A nanobody against a Mesorhizobium carbohydrate-binding protein

The binder covers a surface made mostly of loops, with a short piece of strand at one edge, on a carbohydrate-binding family V/XII protein from an unclassified Mesorhizobium. All structures and effects on binding described here are predicted by computer, not measured.

The target sequence, possibly one domain of the protein, is: MADMHAQLAWLSERCGALEACVKELQERPVAQYRGVWANEETYKRGDMTTFGGSTWHCELDSSRGVRPGDGIGWRLMVKKGRDGRDAR

The starting nanobody is: QVQLQESGGGLVQAGGSLRLSCAASGRTSGIESMGWFRQAPGKEREFVAAINWSSGSTNYADSVKGRFTISRDNAKNTVYLQMNSLKPEDTAVYYCAANVILSDGSLKIYWGQGTQVTVSS

The predicted pose of the binder on its target:
Amino acid sequence: MADMHAQLAWLSERCGALEACVKELQERPVAQYRGVWANEETYKRGDMTTFGGSTWHCELDSSRGVRPGDGIGWRLMVKKGRDGRDAR
Amino acid sequence: QVQLQESGGGLVQAGGSLRLSCAASGRTSGIESMGWFRQAPGKEREFVAAINWSSGSTNYADSVKGRFTISRDNAKNTVYLQMNSLKPEDTAVYYCAANVILSDGSLKIYWGQGTQVTVSS
Repeated sequence: MADMHAQLAWLSERCGALEACVKELQERPVAQYRGVWANEETYKRGDMTTFGGSTWHCELDSSRGVRPGDGIGWRLMVKKGRDGRDAR
Repeated sequence: QVQLQESGGGLVQAGGSLRLSCAASGRTSGIESMGWFRQAPGKEREFVAAINWSSGSTNYADSVKGRFTISRDNAKNTVYLQMNSLKPEDTAVYYCAANVILSDGSLKIYWGQGTQVTVSS
């Protein structure tokens, strides 16, 4: 006969482990498209913006006032098309 | 694989000027942009200025426009920050930074060790 106290302890530990896992997943950075880059906006690692027809990924924990292409911490993701073919 | 070395920091009275330098060494062929950030005690690091290495295009934080000028010498792999009309709120550790595009197309950000700028009132 299984000990009811052992079953409750096992369930409690499992719930705690699941809650920790959920918290970790919720705290993971998620790539988010933030629209066209704006000077007054603060961007975080994983944010994506459009600027100059290209798509850029933020590589800084916090980026404000840093223009993609002319600054630090923006990685080019999608290069703009010269004649529209690359945009397809 | 890129090392950045800042110099030119120090103590200056308000209204004075300083010129910071940052020399890049190592595998510098992939440098896309270089620039400056600063961090005052208890504050987050903030952007100051950057220059695109090939085009010379510049970008400045609003708080320094008209007072600071960034420039580059591509032959020496060196970026400069001329800081004029300094204010006590400019007091910070100034960090040089470089965007480097690696051979596989990825971006890596390199940072210097920082140089202290102190502006006394």

Residues are numbered sequentially along each chain, without an antibody numbering scheme. The site includes target E59 and L60, the glycine-rich loop from G65 to G73, and strand residues W74 and R75. CDR2 of the binder meets the loop around R67 and D70, CDR3 reaches from I72 to E59 and R75, and framework residues F37, F47 and W111 add nonpolar contact. Each variant is built on the running best and compared with it. Substitutions are always in the binder.

The first variant combines S33->N in CDR1 with A98->M and G105->D in CDR3. S33 grazes target G69 through I72, A98 grazes I72, and G105 has no lasting contact. The variant is a better predicted binder and becomes the running best. N33 lies against target D70 and G71 and hydrogen-bonds to the backbone of G69 and G71, while M98 and D105 only brush I72 and R75. An amide plausibly suits the exposed backbone of a glycine-rich loop, though this variant alone cannot divide the credit.

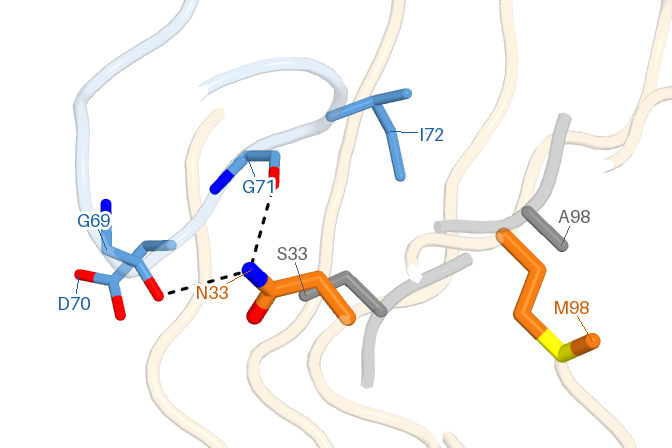
S33->N and A98->M are shown by target G69 to I72, with old side chains gray, new ones orange and target residues blue. Only one of the repeated predictions is pictured each time, with dashes for its possible hydrogen bonds; the discussion ignores those that don't recur across predictions.

L107->G removes a CDR3 side chain that rests on target E59, G73 and R75. The result is a large predicted loss, and the binder has no dependable placement. The leucine probably supplies packing against the nonpolar stems of E59 and R75 that glycine cannot replace.

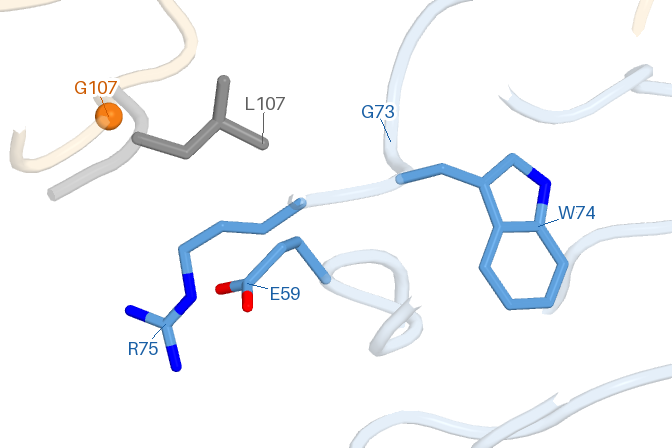
L107->G is shown with target E59, G73, W74 and R75.

Nearby, I109->F alters a residue that sits against target E59 and L60. The modelled interaction gets much weaker, with no well-defined complex. Both side chains are hydrophobic, so the larger, flat ring is probably the wrong shape for this space.

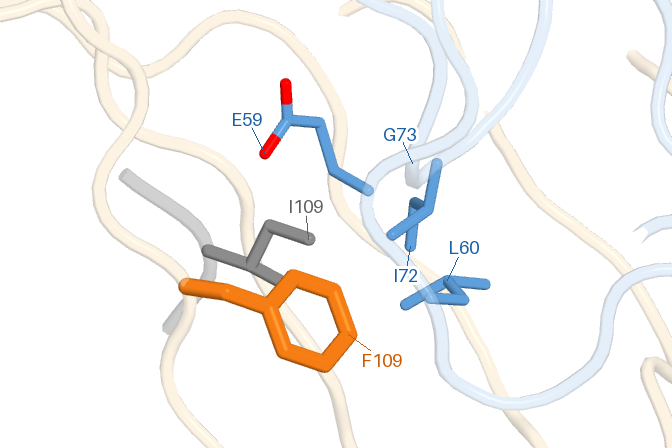
I109->F is shown with target E59, L60, I72 and G73.

E32->D shortens a CDR1 residue that brushes target W74, and A97->E changes a CDR3 residue that leans on I72. Together they are predicted to impair binding severely, leaving the binding mode uncertain. A charge pressed against isoleucine is the likelier cause, but neither substitution is tested alone.

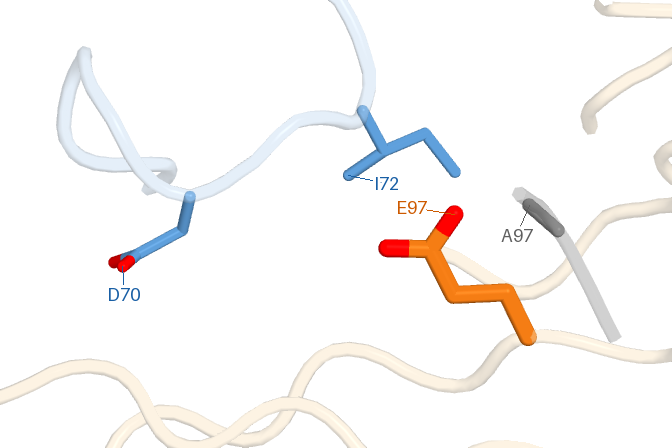
A97->E is shown with target D70 and I72.

N33->S restores the starting residue in place of the asparagine bonded to the backbone of target G69 and G71. This variant is a poorer predicted binder. Serine only skims G71 and I72, apparently too short to make those bonds. This isolates a contribution from N33.

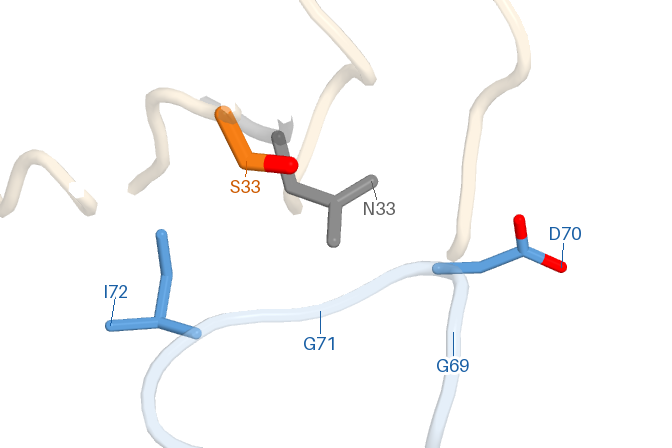
N33->S is shown with target G69 to I72.

E32->I, N33->H and S57->G together alter the light contact with target W74, the bonds to the loop backbone, and a CDR2 hydrogen bond to D70. They are predicted to diminish binding sharply, and no reliable arrangement emerges. Glycine gives up the bonding hydroxyl and histidine may crowd the loop, but the effects cannot be separated.

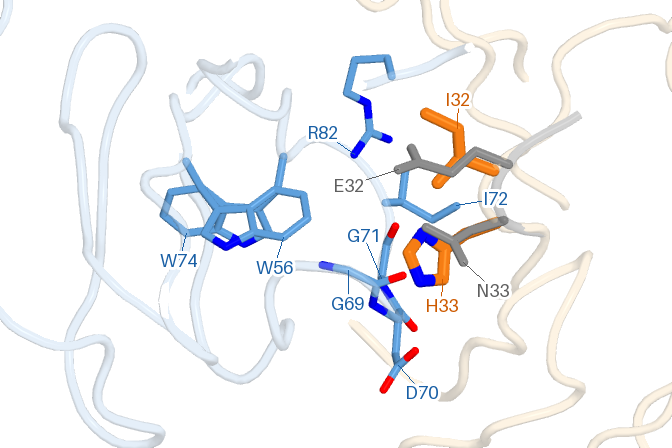
N33->H and E32->I are laid onto the earlier design's pose, with target residues including G69 to I72 and W74.

Another variant pairs N33->S, at the backbone-bonding asparagine, with I101->E, at a CDR3 position that has no persistent contact. The modelled interaction gets weaker. S33 again merely grazes the target loop, and E101 finds no partner. The missing asparagine is enough to explain the result.

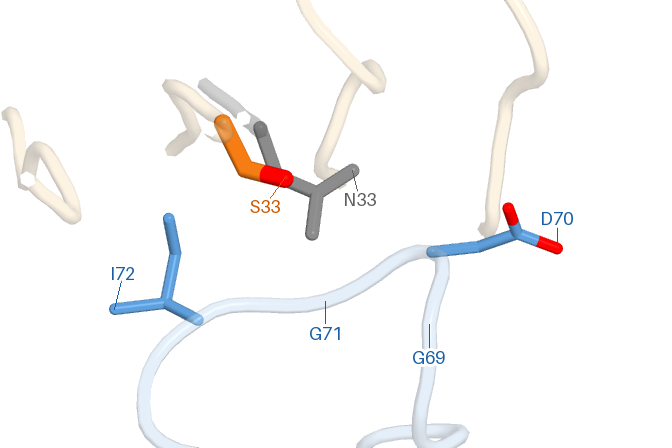
N33->S is shown beside target G69, D70, G71 and I72.

N59->I, A97->V and S103->R come next. In CDR2, N59 bonds to the backbone of target G65 and lies along R67; A97 meets I72, and S103 makes no regular contact. The variant is a far poorer predicted binder, with no trustworthy pose. Isoleucine cannot form the side-chain hydrogen bond and valine may crowd I72, so either could be responsible.

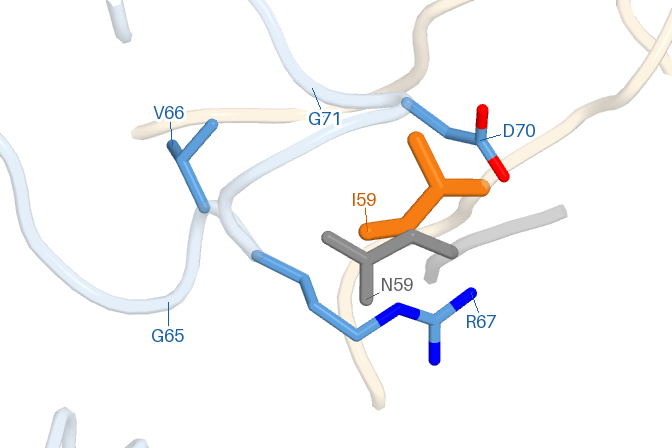
N59->I is shown with target G65, V66, R67, D70 and G71.

N59->H replaces the same contact with target G65 and R67, alongside S106->I at a CDR3 position without a stable contact. A large predicted loss follows, and the binder's position is unresolved. Histidine can hydrogen-bond, so this site may also need asparagine's size and geometry, although S106->I could contribute.

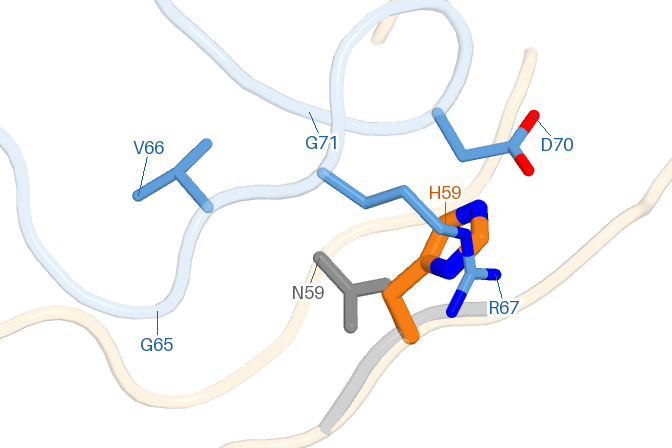
N59->H is laid onto the earlier design's pose, with target G65, V66, R67, D70 and G71.

N99->K changes a CDR3 residue that bonds to the backbone of target G71 and G73 and rests on I72. It is predicted to impair binding greatly, and no convincing complex forms. Lysine is probably too long for such a close approach to the backbone, and its charge may be unwelcome near target R75.

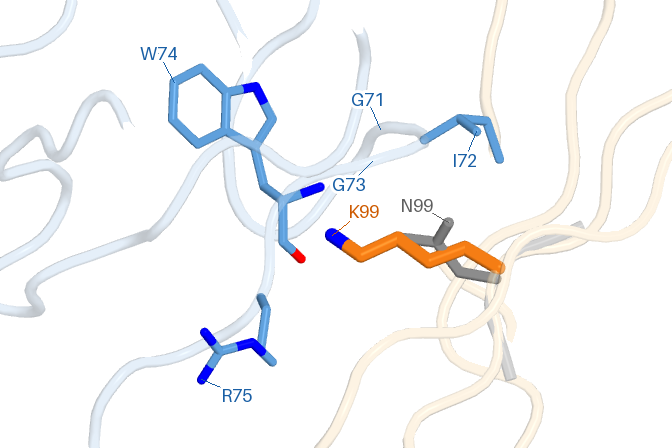
N99->K is laid onto the earlier design's pose, with target G71 to R75.

N99->D alters that same contact with target G71 to G73, while I101->L changes a residue with no sustained contact. The pair is predicted to improve binding, and both enter the running best. D99 keeps the contact with I72 and the bond to G73 but not to G71, and L101 still has no partner. Binder L107 gains contact with target W74, while N33 loses its bond to G69. Aspartate preserves asparagine's shape, which may explain why it fits, but the contacts do not clearly explain the gain or assign it to either substitution.

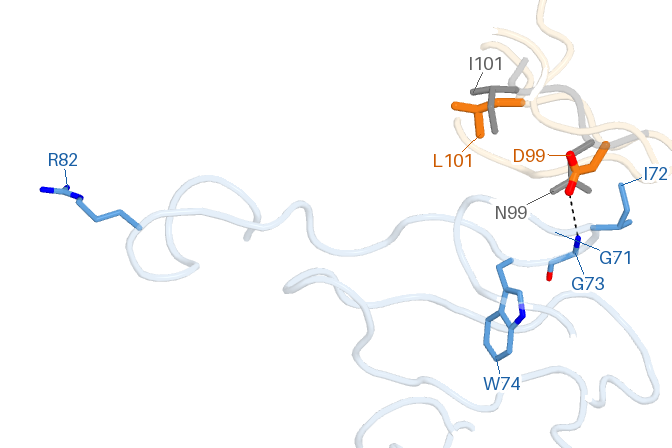
N99->D and I101->L are shown with target G71 to W74 and R82.

N33->E is combined with the reversions M98->A and D105->G. N33 lies against target D70 and G71 and bonds to the G71 backbone, while M98 and D105 brush I72 and R75. The modelled interaction gets far weaker. E33 keeps only a contact with G71, without the hydrogen bond, and the reverted positions still graze their neighbors. Glutamate cannot donate a hydrogen bond and may be repelled by D70.

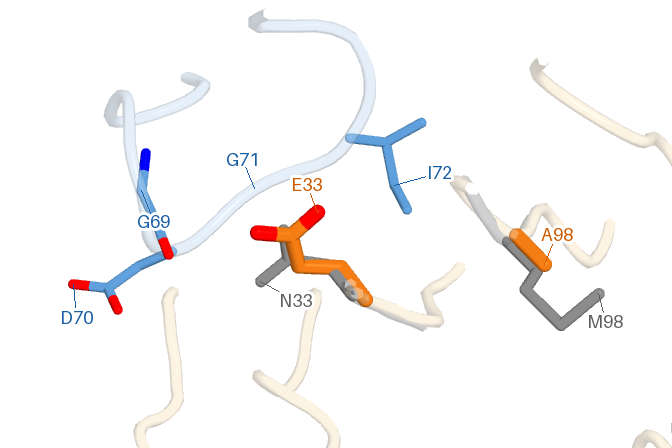
N33->E and M98->A are shown with target G69 to I72.

A50->K, A97->F and S106->Q enlarge three small residues. A50 in CDR2 skims target D70 and G71, A97 sits against I72, and S106 now brushes R75. The variant is a much poorer predicted binder that cannot be placed with confidence. Crowding near the loop is plausible, though no single substitution can be blamed.

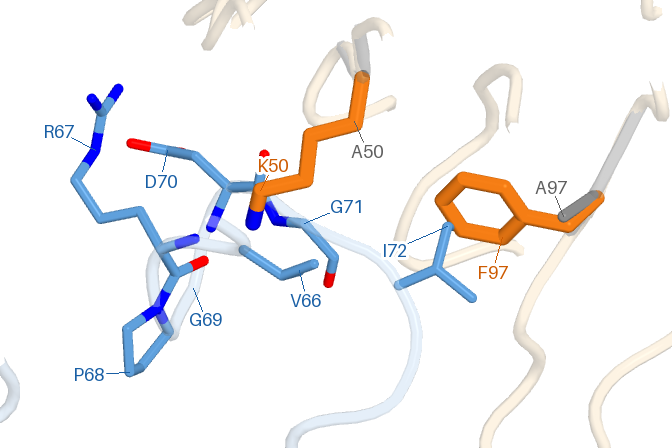
A50->K and A97->F are laid onto the earlier design's pose, with target V66 to I72.

N33->E alone again replaces the asparagine at target D70 and G71. It is predicted to diminish binding, with E33 touching just G71 and making no hydrogen bond. The loss is smaller than when M98->A and D105->G accompany it, which suggests that M98, D105 or both help in a way their faint contacts do not explain.

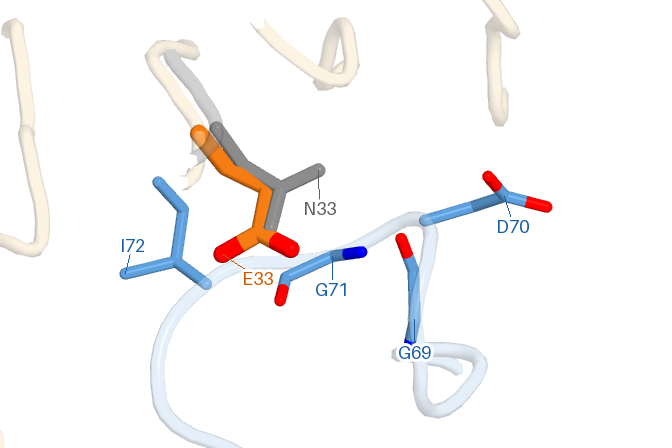
N33->E is shown with target G69 to I72.

G35->W, D99->S and S106->D are tried together. G35 in CDR1 grazes target I72, D99 meets I72 and bonds to G73, and S106 brushes R75. The outcome is a large predicted loss with no settled pose. Tryptophan may not fit where glycine sat, and serine may fall short of G73, but these causes remain entangled.

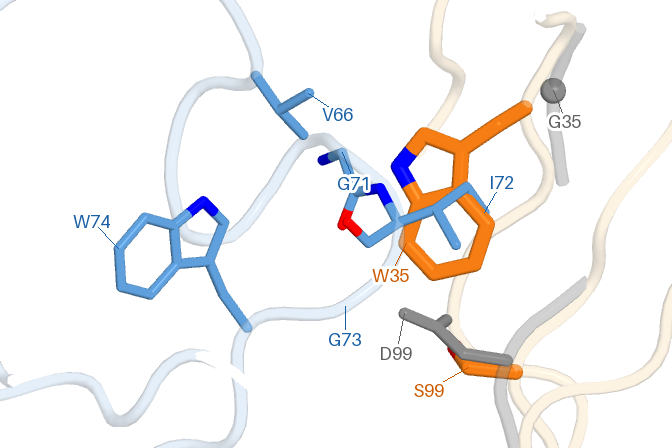
G35->W and D99->S are laid onto the earlier design's pose, with target V66 and G71 to W74.

N33->L swaps the amide bonded to target G71 for a nonpolar side chain of similar size. The variant is a far poorer predicted binder. Leucine contacts D70, G71 and I72 without hydrogen-bonding, and binder N52 and T58 lose their bonds to G69 and R67. Filling the space seems insufficient: position 33 appears to need both the right reach and a suitable polar group.

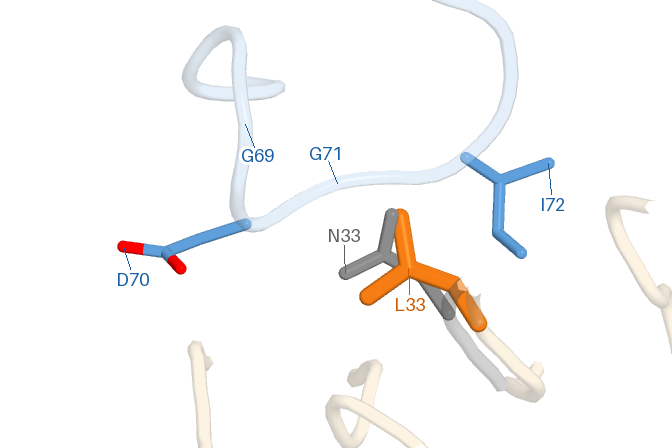
N33->L is shown with target G69 to I72.

T58->N changes a CDR2 residue whose backbone bonds to target R67. Predicted binding is essentially unchanged, so the running best keeps threonine. N58 makes the same bond, as one would expect of a main-chain contact. Binder A50 and I109 gain contact with G71 and G73, while N59 loses a bond it had been making to R67.

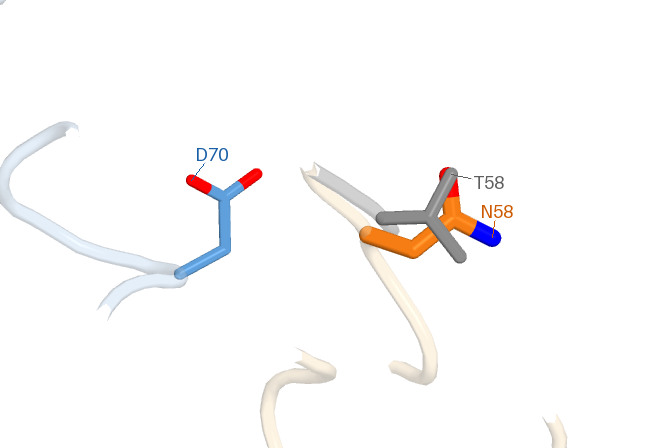
T58->N is shown with target D70.

A50->N replaces the alanine that skims target D70 and G71. It is predicted to boost binding and joins the running best. N50 bonds to the D70 backbone and lies against G71. Binder N52 gains a bond to D70 and N59 a bond to its backbone, while T58 and N59 lose their bonds to R67 and N59 packs less against D70. A compact amide seems to reach backbone that alanine cannot engage, recentering the CDR2 hydrogen bonds on D70.

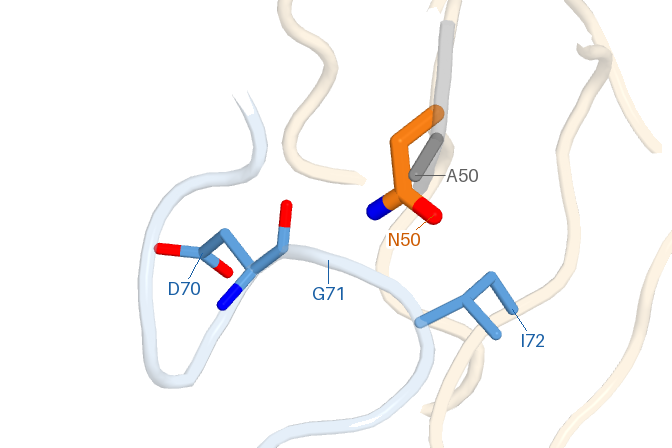
A50->N is shown with target D70, G71 and I72.

This last variant is the best overall. It carries S33->N, A50->N, A98->M, N99->D, I101->L and G105->D, has a confidently modelled interface, and is a far better predicted binder than the starting nanobody.

Its sequence is: QVQLQESGGGLVQAGGSLRLSCAASGRTSGIENMGWFRQAPGKEREFVANINWSSGSTNYADSVKGRFTISRDNAKNTVYLQMNSLKPEDTAVYYCAMDVLLSDDSLKIYWGQGTQVTVSS

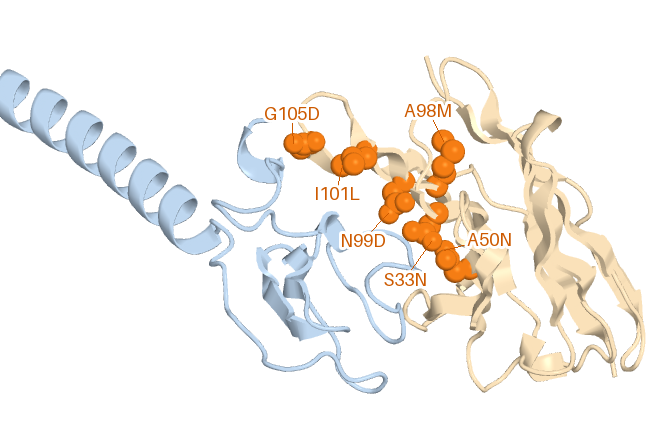
The final complex is shown with the target pale blue, the binder pale orange and the side chains that differ from the start as orange spheres.

The predictions favor short polar side chains along the target loop from G69 to G73, where much of the hydrogen bonding is to backbone. That means asparagine at binder positions 33, 50, 52 and 59, and aspartate or asparagine at 99. Around these, they favor closely fitted nonpolar contacts: A97 against target I72, L107 across E59 and G73 to R75, and I109 against E59, L60 and G73. The untested framework residues F37 and F47 cover target G65, V66 and I72, and position 58 accepts threonine or asparagine.

The predictions argue against serine, glutamate or leucine at 33, lysine at 99, glycine at 107 and phenylalanine at 109. Enlarging G35 or A97, replacing N59 and putting lysine at 50 also look unfavorable, though that evidence comes only from combined substitutions.